Interviewer: The target is a DUF2845 domain-containing protein from Pseudomonas: MKKVLAKTVLMLGLTATAVVAHAATDTLRCGSQLISVGDRMFEVQQKCGQPVSQDIVGYKETVNHFRQVDQVQVQEWIYGPNSGMYQYLRFEGGRLVRIDSKRGR

The starting nanobody is: DVQLVESGGGLVQAGGSLRLSCAASGFTFSTYDMYWGRQAPGKGREWVSGISKSGSLTAYASSVKGRFTISRDNAKNTLYLQMNNLKPEDTALYYCARDPEPDSYDTSLYWGQGTQVTVSS

Computed backbone of the complex, before any changes:
């Protein structure tokens, strides 16, 4: 008598809690126009209009053209809400480097 | 070579006004976006305001919006900052800045030497 080993199905019950997440993207559509990582501040403002917030959030060290350590300003611009979504734009040295989309509560 | 020379700083009482100027030379001024920054003692450099190459678009840090006005005169190669309703926390060395060279791996703004603004309470 050989009993075939029953397949043990381990059911891990994952209770998914709703987590508000943000997503990073390389582009953002503003009406009919598109902004991209690498765009200058006023290129973004021309295409997307006035943000609801513009503030300094930090500094980043760089090497200038004299091969000296220098600091560039880090700014955060916030657009929205549009259909519950906020767009957080990070600028380093006047260039767009990151776009994060976040659903508001 | 690129030169940015700020002037118009000084000592002023709280609530007062100053107008800063930045004389630009060594590059085609009208083809660059321009900025004002400031640095208080013991702090990092803070972005204050920016203006597009044509002057048609402006932007301000929330701490100065409604009090400061950036402008430019492309015929005179000069950038301006009108500062009204000055507060002690506006005390800093003020710099003008130009966008980096398009082909440089260096993305740092090109900064001037600065002009001191001191606001007494």
């Amino acid at each position: 008598m050989k009993k075939v080993l029953a397949k043990t199905v381990l059911m891990l019950g994952l209770t998914a809690t709703a987590v508000v997440a943000h997503a990073a993207t390389d582009t953002l559509r503003c009406g009919s126009q598109l902004i991209s990582v690498g765009d200058r501040m006023f290129e973004v403002q021309q295409k997307c209009g006035q943000p609801v917030s513009q503030d300094i959030v930090g500094y980043k060290e760089t090497v200038n053209h004299f091969r000296q350590v220098d600091q560039v300003q880090v700014q955060e611009w916030i657009y929205g809400p549009n259909s519950g979504m906020y767009q957080y734009l990070r600028f380093e040295g006047g260039r767009l480097v990151r776009i994060d989309s976040k659903r508001g509560r | 070579d690129v030169q940015l020379v700020e002037s118009g700083g000084g000592l002023v009482q709280a609530g007062g006004s100053l107008r800063l100027s930045c004389a630009a030379s060594g590059f085609t001024f009208s083809t660059y976006d321009m900025y004002w920054g400031r640095q208080a003692p013991g702090k990092g450099r803070e972005w204050v305001s920016g203006i597009s190459k044509s002057g048609s678009l402006t932007a301000y840090a929330s701490s100065v919006k409604g009090r400061f006005t950036i402008s430019r005169d492309n015929a005179k190669n000069t950038l301006y900052l009108q500062m009204n309703n000055l507060k002690p926390e506006d005390t800093a060395l003020y710099y003008c800045a130009r966008d980096p060279e398009p082909d440089s791996y260096d993305t740092s703004l090109y900064w001037g030497q600065g002009t001191q603004v001191t606001v007494s309470s």

Designer: All structures and binding outcomes here are computed predictions, not measurements.

Interviewer: Numbering each chain sequentially, what does T31S/K53R do in the binder's CDR1 and CDR2?

Designer: The starting design has no reliable placement on the target, so neither residue has contacts to describe. Predicted binding is about the same. These conservative substitutions leave the placement unresolved and are dropped.

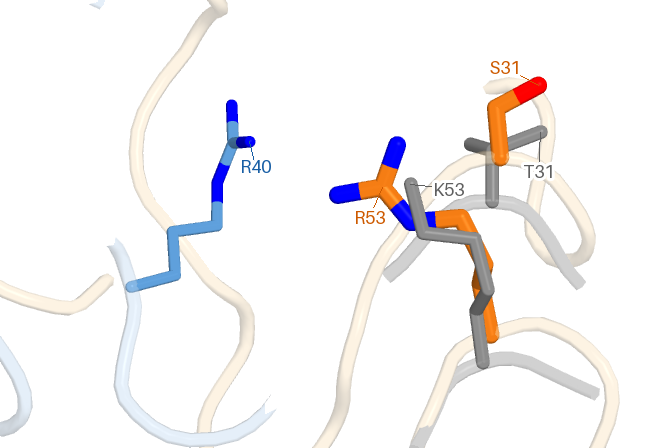
T31S/K53R is shown with target R40, with old side chains in gray, new ones in orange and target residues in blue. The close-ups each come from a single predicted structure, whose polar contacts are dashed; some don't hold up in repeat predictions, and the text doesn't count them.

Interviewer: What about K53Q/P100R, in CDR2 and CDR3?

Designer: Again there are no dependable contacts beforehand. This mutant is predicted to bind more tightly and becomes the parent sequence. Q53 grazes target R40, while R100 rests against target R95 despite their shared charge. Removing a positive charge near R40 may help, as may freeing the loop from proline.

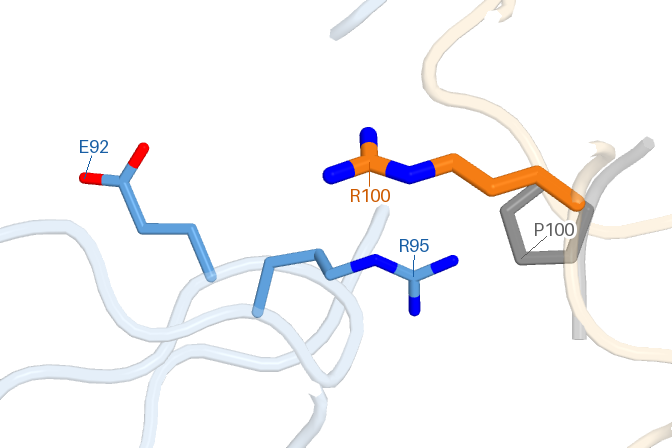
P100R appears with target E92 and R95.

Interviewer: How does T58I fare in CDR2?

Designer: T58 lightly touches target F42 and Q45. The mutant underperforms badly in silico, with no credible placement. Such faint contacts don't explain the loss, and threonine stays.

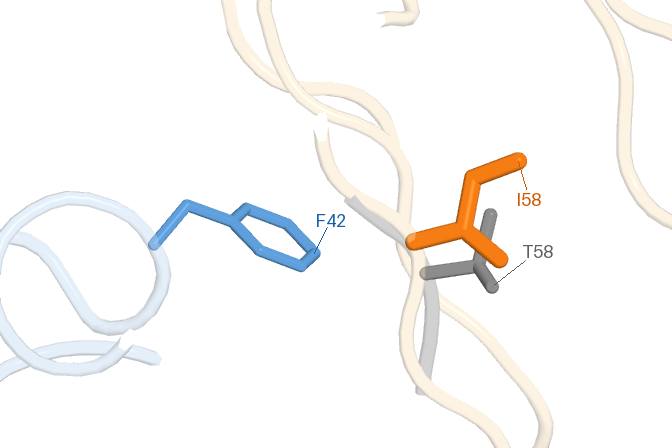
T58I is shown with target F42.

Interviewer: And D99A/R100I, both in CDR3?

Designer: D99 forms a salt bridge with target R95, which R100 also contacts. The pair is predicted to bind more weakly and is discarded. A99 has no stable partner, and I100 brushes target H65. The binder shifts, gaining contacts with target M41, F42 and Q73 but losing others with Q45, I56 and D70. The missing bridge to R95 is a plausible cause, though neither substitution is isolated.

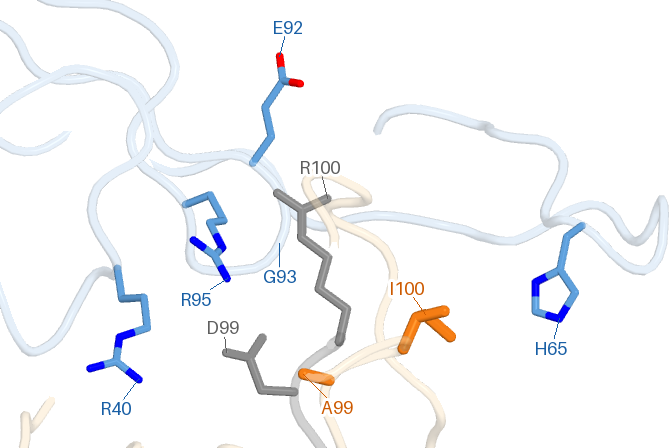
D99A/R100I appears with target R40, H65 and R95.

Interviewer: What happens with L57I/D99S?

Designer: L57, in CDR2, lies against target F42, Q45 and Q46, and D99 pairs with target R95. Predicted binding is much weaker, and the mutant has no clear docking position. Either the lost charge or isoleucine's different branching could be responsible, so both old residues remain.

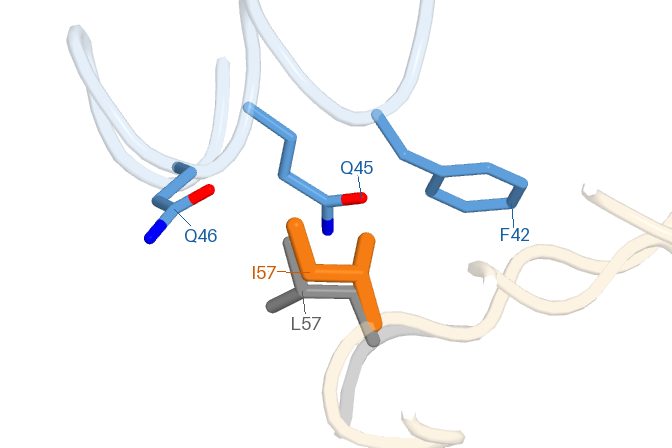
L57I, overlaid on the parent's pose, is shown with target F42, Q45 and Q46.

Interviewer: What does E101S do in CDR3?

Designer: E101 only skims target R95. In silico, serine underperforms by a wide margin, leaving the placement uncertain, so glutamate stays. Its charge may offset the crowding of binder R100 and target R95, even with little direct contact.

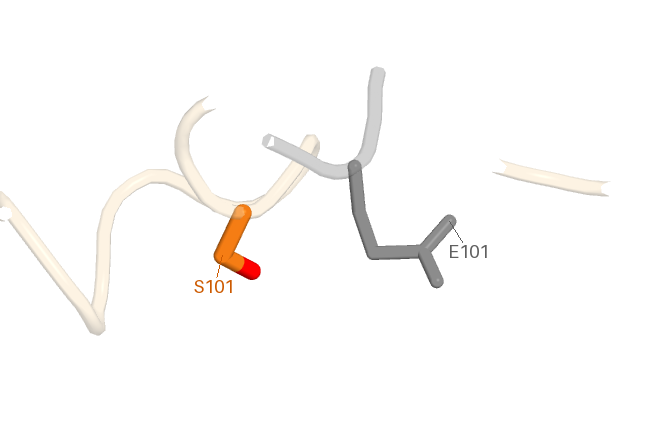
E101S is shown with no target residue close enough to draw.

Interviewer: How about Q53R/R100A?

Designer: Q53 grazes target R40, and R100 leans on target R95. This mutant underperforms in silico and is set aside. R53 puts a positive charge near R40, A100 hardly reaches R95, and binder D106 loses its hydrogen bond to the backbone of target H65. Repulsion and lost packing may both contribute.

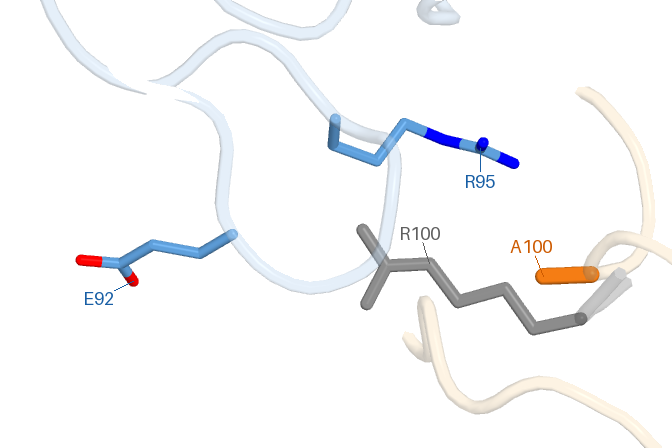
R100A appears with target E92 and R95.

Interviewer: And S108T, further along CDR3?

Designer: S108 sits against target N64. Predicted binding is essentially unchanged. Threonine reaches target T62 as well, apparently to little benefit, and the parent sequence keeps serine.

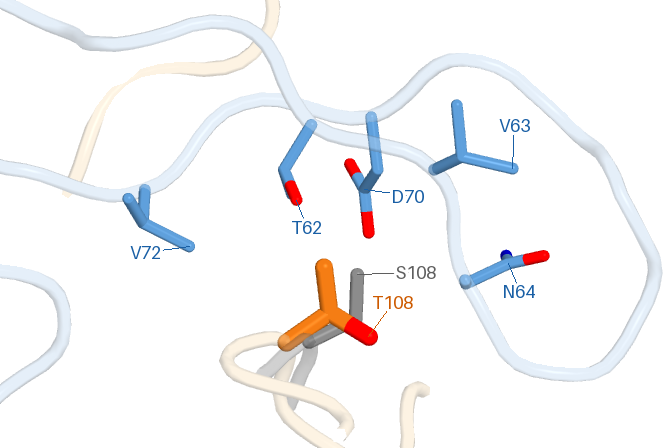
S108T is shown with target T62, V63 and N64.

Interviewer: What comes of T107L next door?

Designer: T107 hydrogen-bonds to target T62. The mutant outperforms the parent sequence in silico and replaces it. Leucine nestles against target K60, T62 and V72. Covering their nonpolar portions seems to outweigh losing both that hydrogen bond and the salt bridge between binder R45 and target D70.

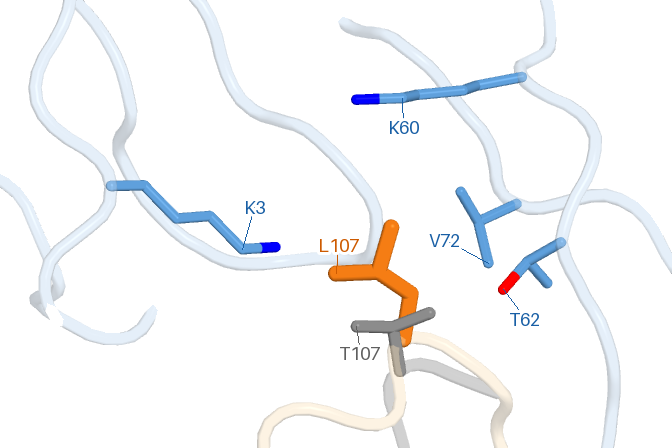
T107L appears with target K60, T62 and V72.

Interviewer: How does D99Y fare?

Designer: D99 still makes its salt bridge with target R95. With tyrosine, the nanobody is predicted to bind far more weakly and cannot be placed reliably. Aspartate stays. Every mutant lacking it has lost ground, suggesting that its charge matters, though tyrosine's bulk may add to the cost.

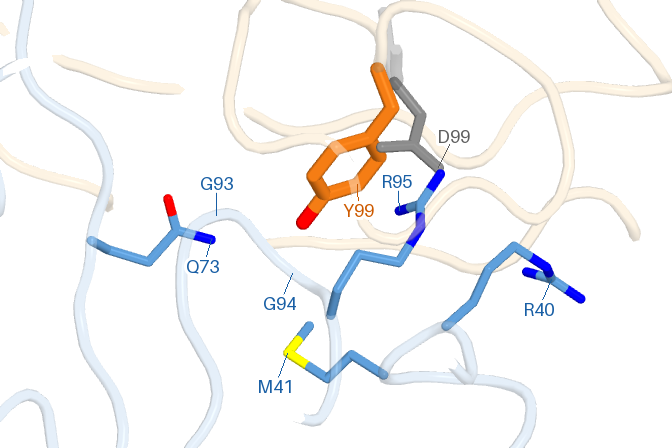
D99Y, overlaid on the parent's pose, is shown with target R40, M41, Q73 and R95.

Interviewer: What about I51V in CDR2?

Designer: I51 has only a glancing contact with target F42. The mutant performs about equally in silico and is not adopted. Valine keeps that glancing contact, although binder W47 loses its packing with target Q75. The extra methyl group of isoleucine seems to matter little.

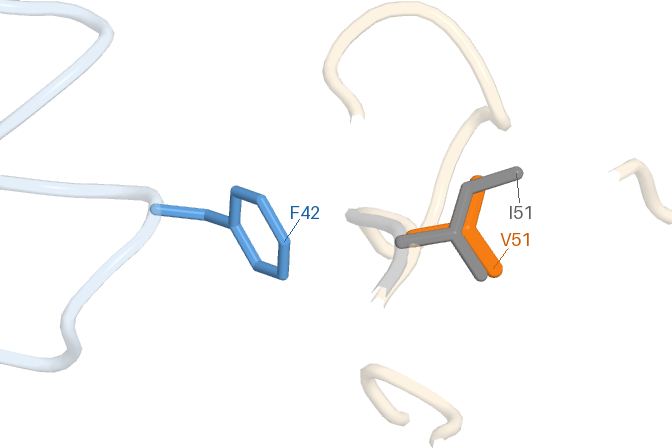
I51V appears with target F42.

Interviewer: And its neighbor, with G50I?

Designer: G50 also just reaches target F42. Predicted binding is far weaker, with no dependable arrangement of the complex, so glycine remains. There may be no room for a branched side chain here.

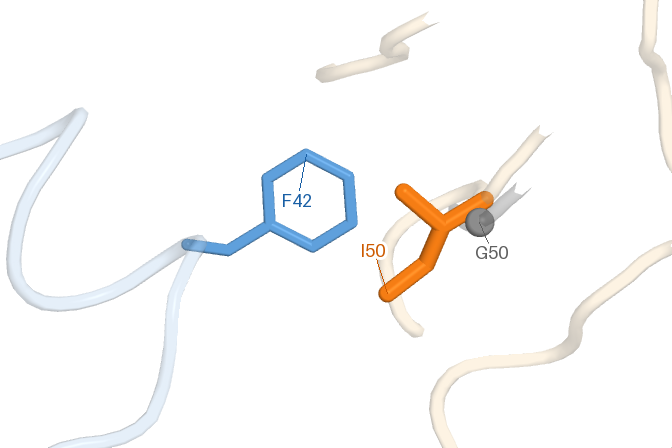
G50I is shown with target F42.

Interviewer: What does R100P/L107T do, restoring two starting residues?

Designer: R100 contacts target R95, while L107 covers target K60, T62 and V72. The mutant underperforms heavily in silico and is rejected. The binder shifts, P100 scarcely meets R95, T107 has no lasting contact, and binder W47 leaves target Q75. Since an earlier parent sequence docked with T107, proline's constraint on the loop may be compounding the loss of leucine's packing.

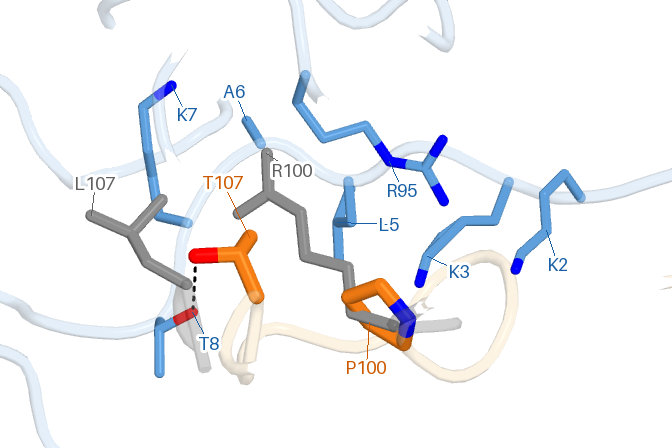
R100P/L107T, with the old binder overlaid on the new pose, appears with target K3, L5, K7 and R95.

Interviewer: How about S52Y/R100D?

Designer: S52, in CDR2, rests on target F42, and R100 on target R95. This pair is predicted to bind much more weakly, has no trustworthy placement and is dropped. Aspartate might be expected to attract R95, but it gives up arginine's reach, and tyrosine may crowd F42. The two effects can't be separated.

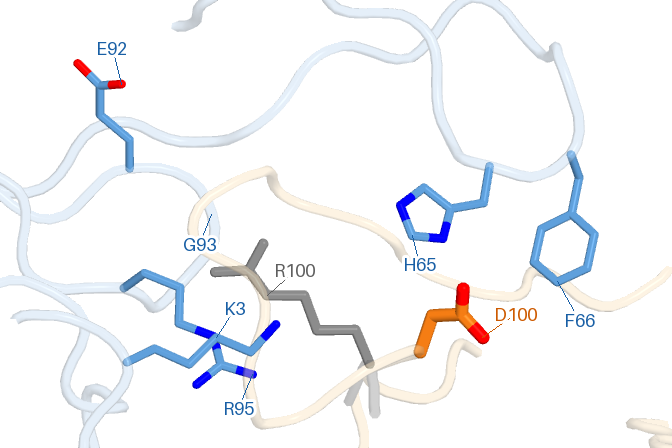
R100D is shown with target H65, E92 and R95.

Interviewer: What happens with D33H/L107D?

Designer: D33, in CDR1, forms a salt bridge with target R40 and touches F42. L107 lies across target K60, T62 and V72. In silico the mutant underperforms severely, with no settled position, so the parent sequence stands. Breaking the charge pair or putting a charge on a greasy patch could each account for it.

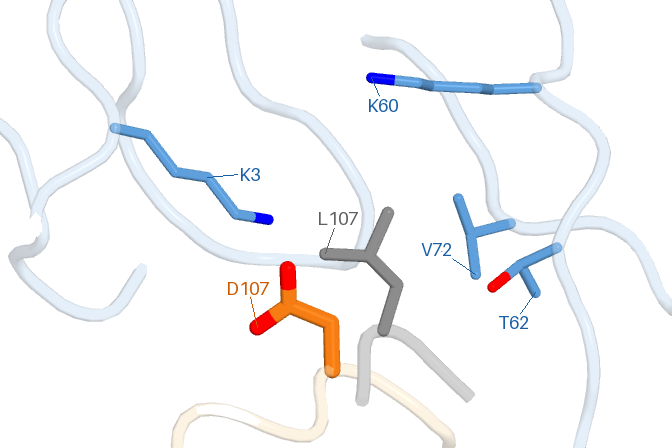
L107D, overlaid on the parent's pose, appears with target K60, T62 and V72.

Interviewer: And I51V/A59Q in CDR2?

Designer: I51 brushes target F42, and A59 packs against it. The mutant is predicted to bind more tightly, and both substitutions are kept. V51 still only brushes F42, but Q59 spreads across target M41, F42, Q45, Q54 and W77 and hydrogen-bonds to Q45. Binder R45 gains a backbone hydrogen bond with target Q71, while binder W47 loses target Q75. Because I51V alone changed little, glutamine's reach and polar tip probably supply the gain.

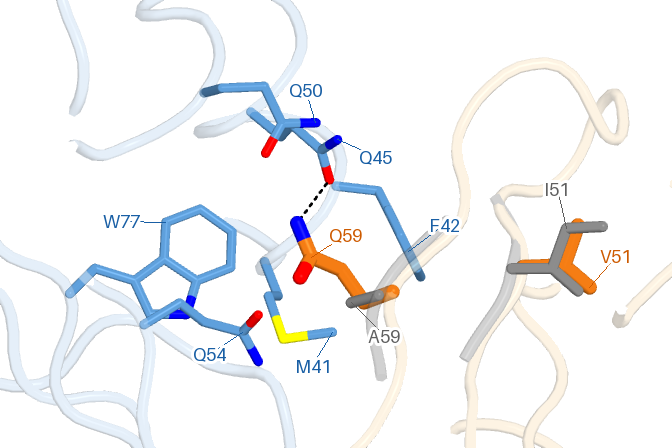
I51V/A59Q is shown with target M41, F42, Q45, Q54 and W77.

Interviewer: Which design is best overall?

Designer: The one carrying I51V/K53Q/A59Q/P100R/T107L. It has a confidently modelled interface and is predicted to bind far more tightly than the start. Its sequence is: DVQLVESGGGLVQAGGSLRLSCAASGFTFSTYDMYWGRQAPGKGREWVSGVSQSGSLTQYASSVKGRFTISRDNAKNTLYLQMNNLKPEDTALYYCARDREPDSYDLSLYWGQGTQVTVSS

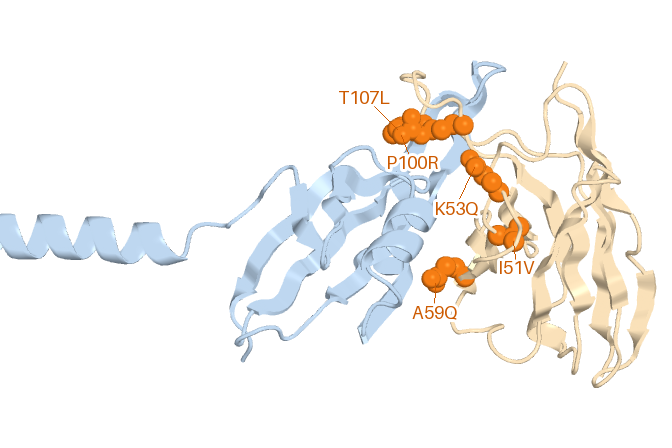
The final complex shows the target in pale blue, the binder in pale orange and the side chains that differ from the start as orange spheres.

Interviewer: So what does this target want from a binder?

Designer: The predictions favor acidic partners for two target arginines, with binder D33 facing R40 and binder D99 facing R95. They also favor keeping the binder's E101. Neutral glutamine at binder position 53 and long arginine at 100 do well together, though their separate contributions are less certain.

Around target F42 and Q45, the preferred CDR2 has small residues at 50 and 52, leucine at 57, threonine at 58 and a long, hydrogen-bonding glutamine at 59. In CDR3, hydrophobic leucine at 107 suits the strand around target K60, while binder D106, S108 and Y110 hydrogen-bond along target V63 to H65. The binder's framework residues R45, E46, W47 and W111 complete the modelled interface, where R45 again pairs with target D70, although no mutant tests them.

The predictions argue against replacing the binder's D99 or E101, or putting isoleucine at 50 or 58. With less certainty, since these come from paired substitutions, they also disfavor losing the acid at 33, adding bulk at 52, a positive charge at 53, proline at 100 and an acid at 107.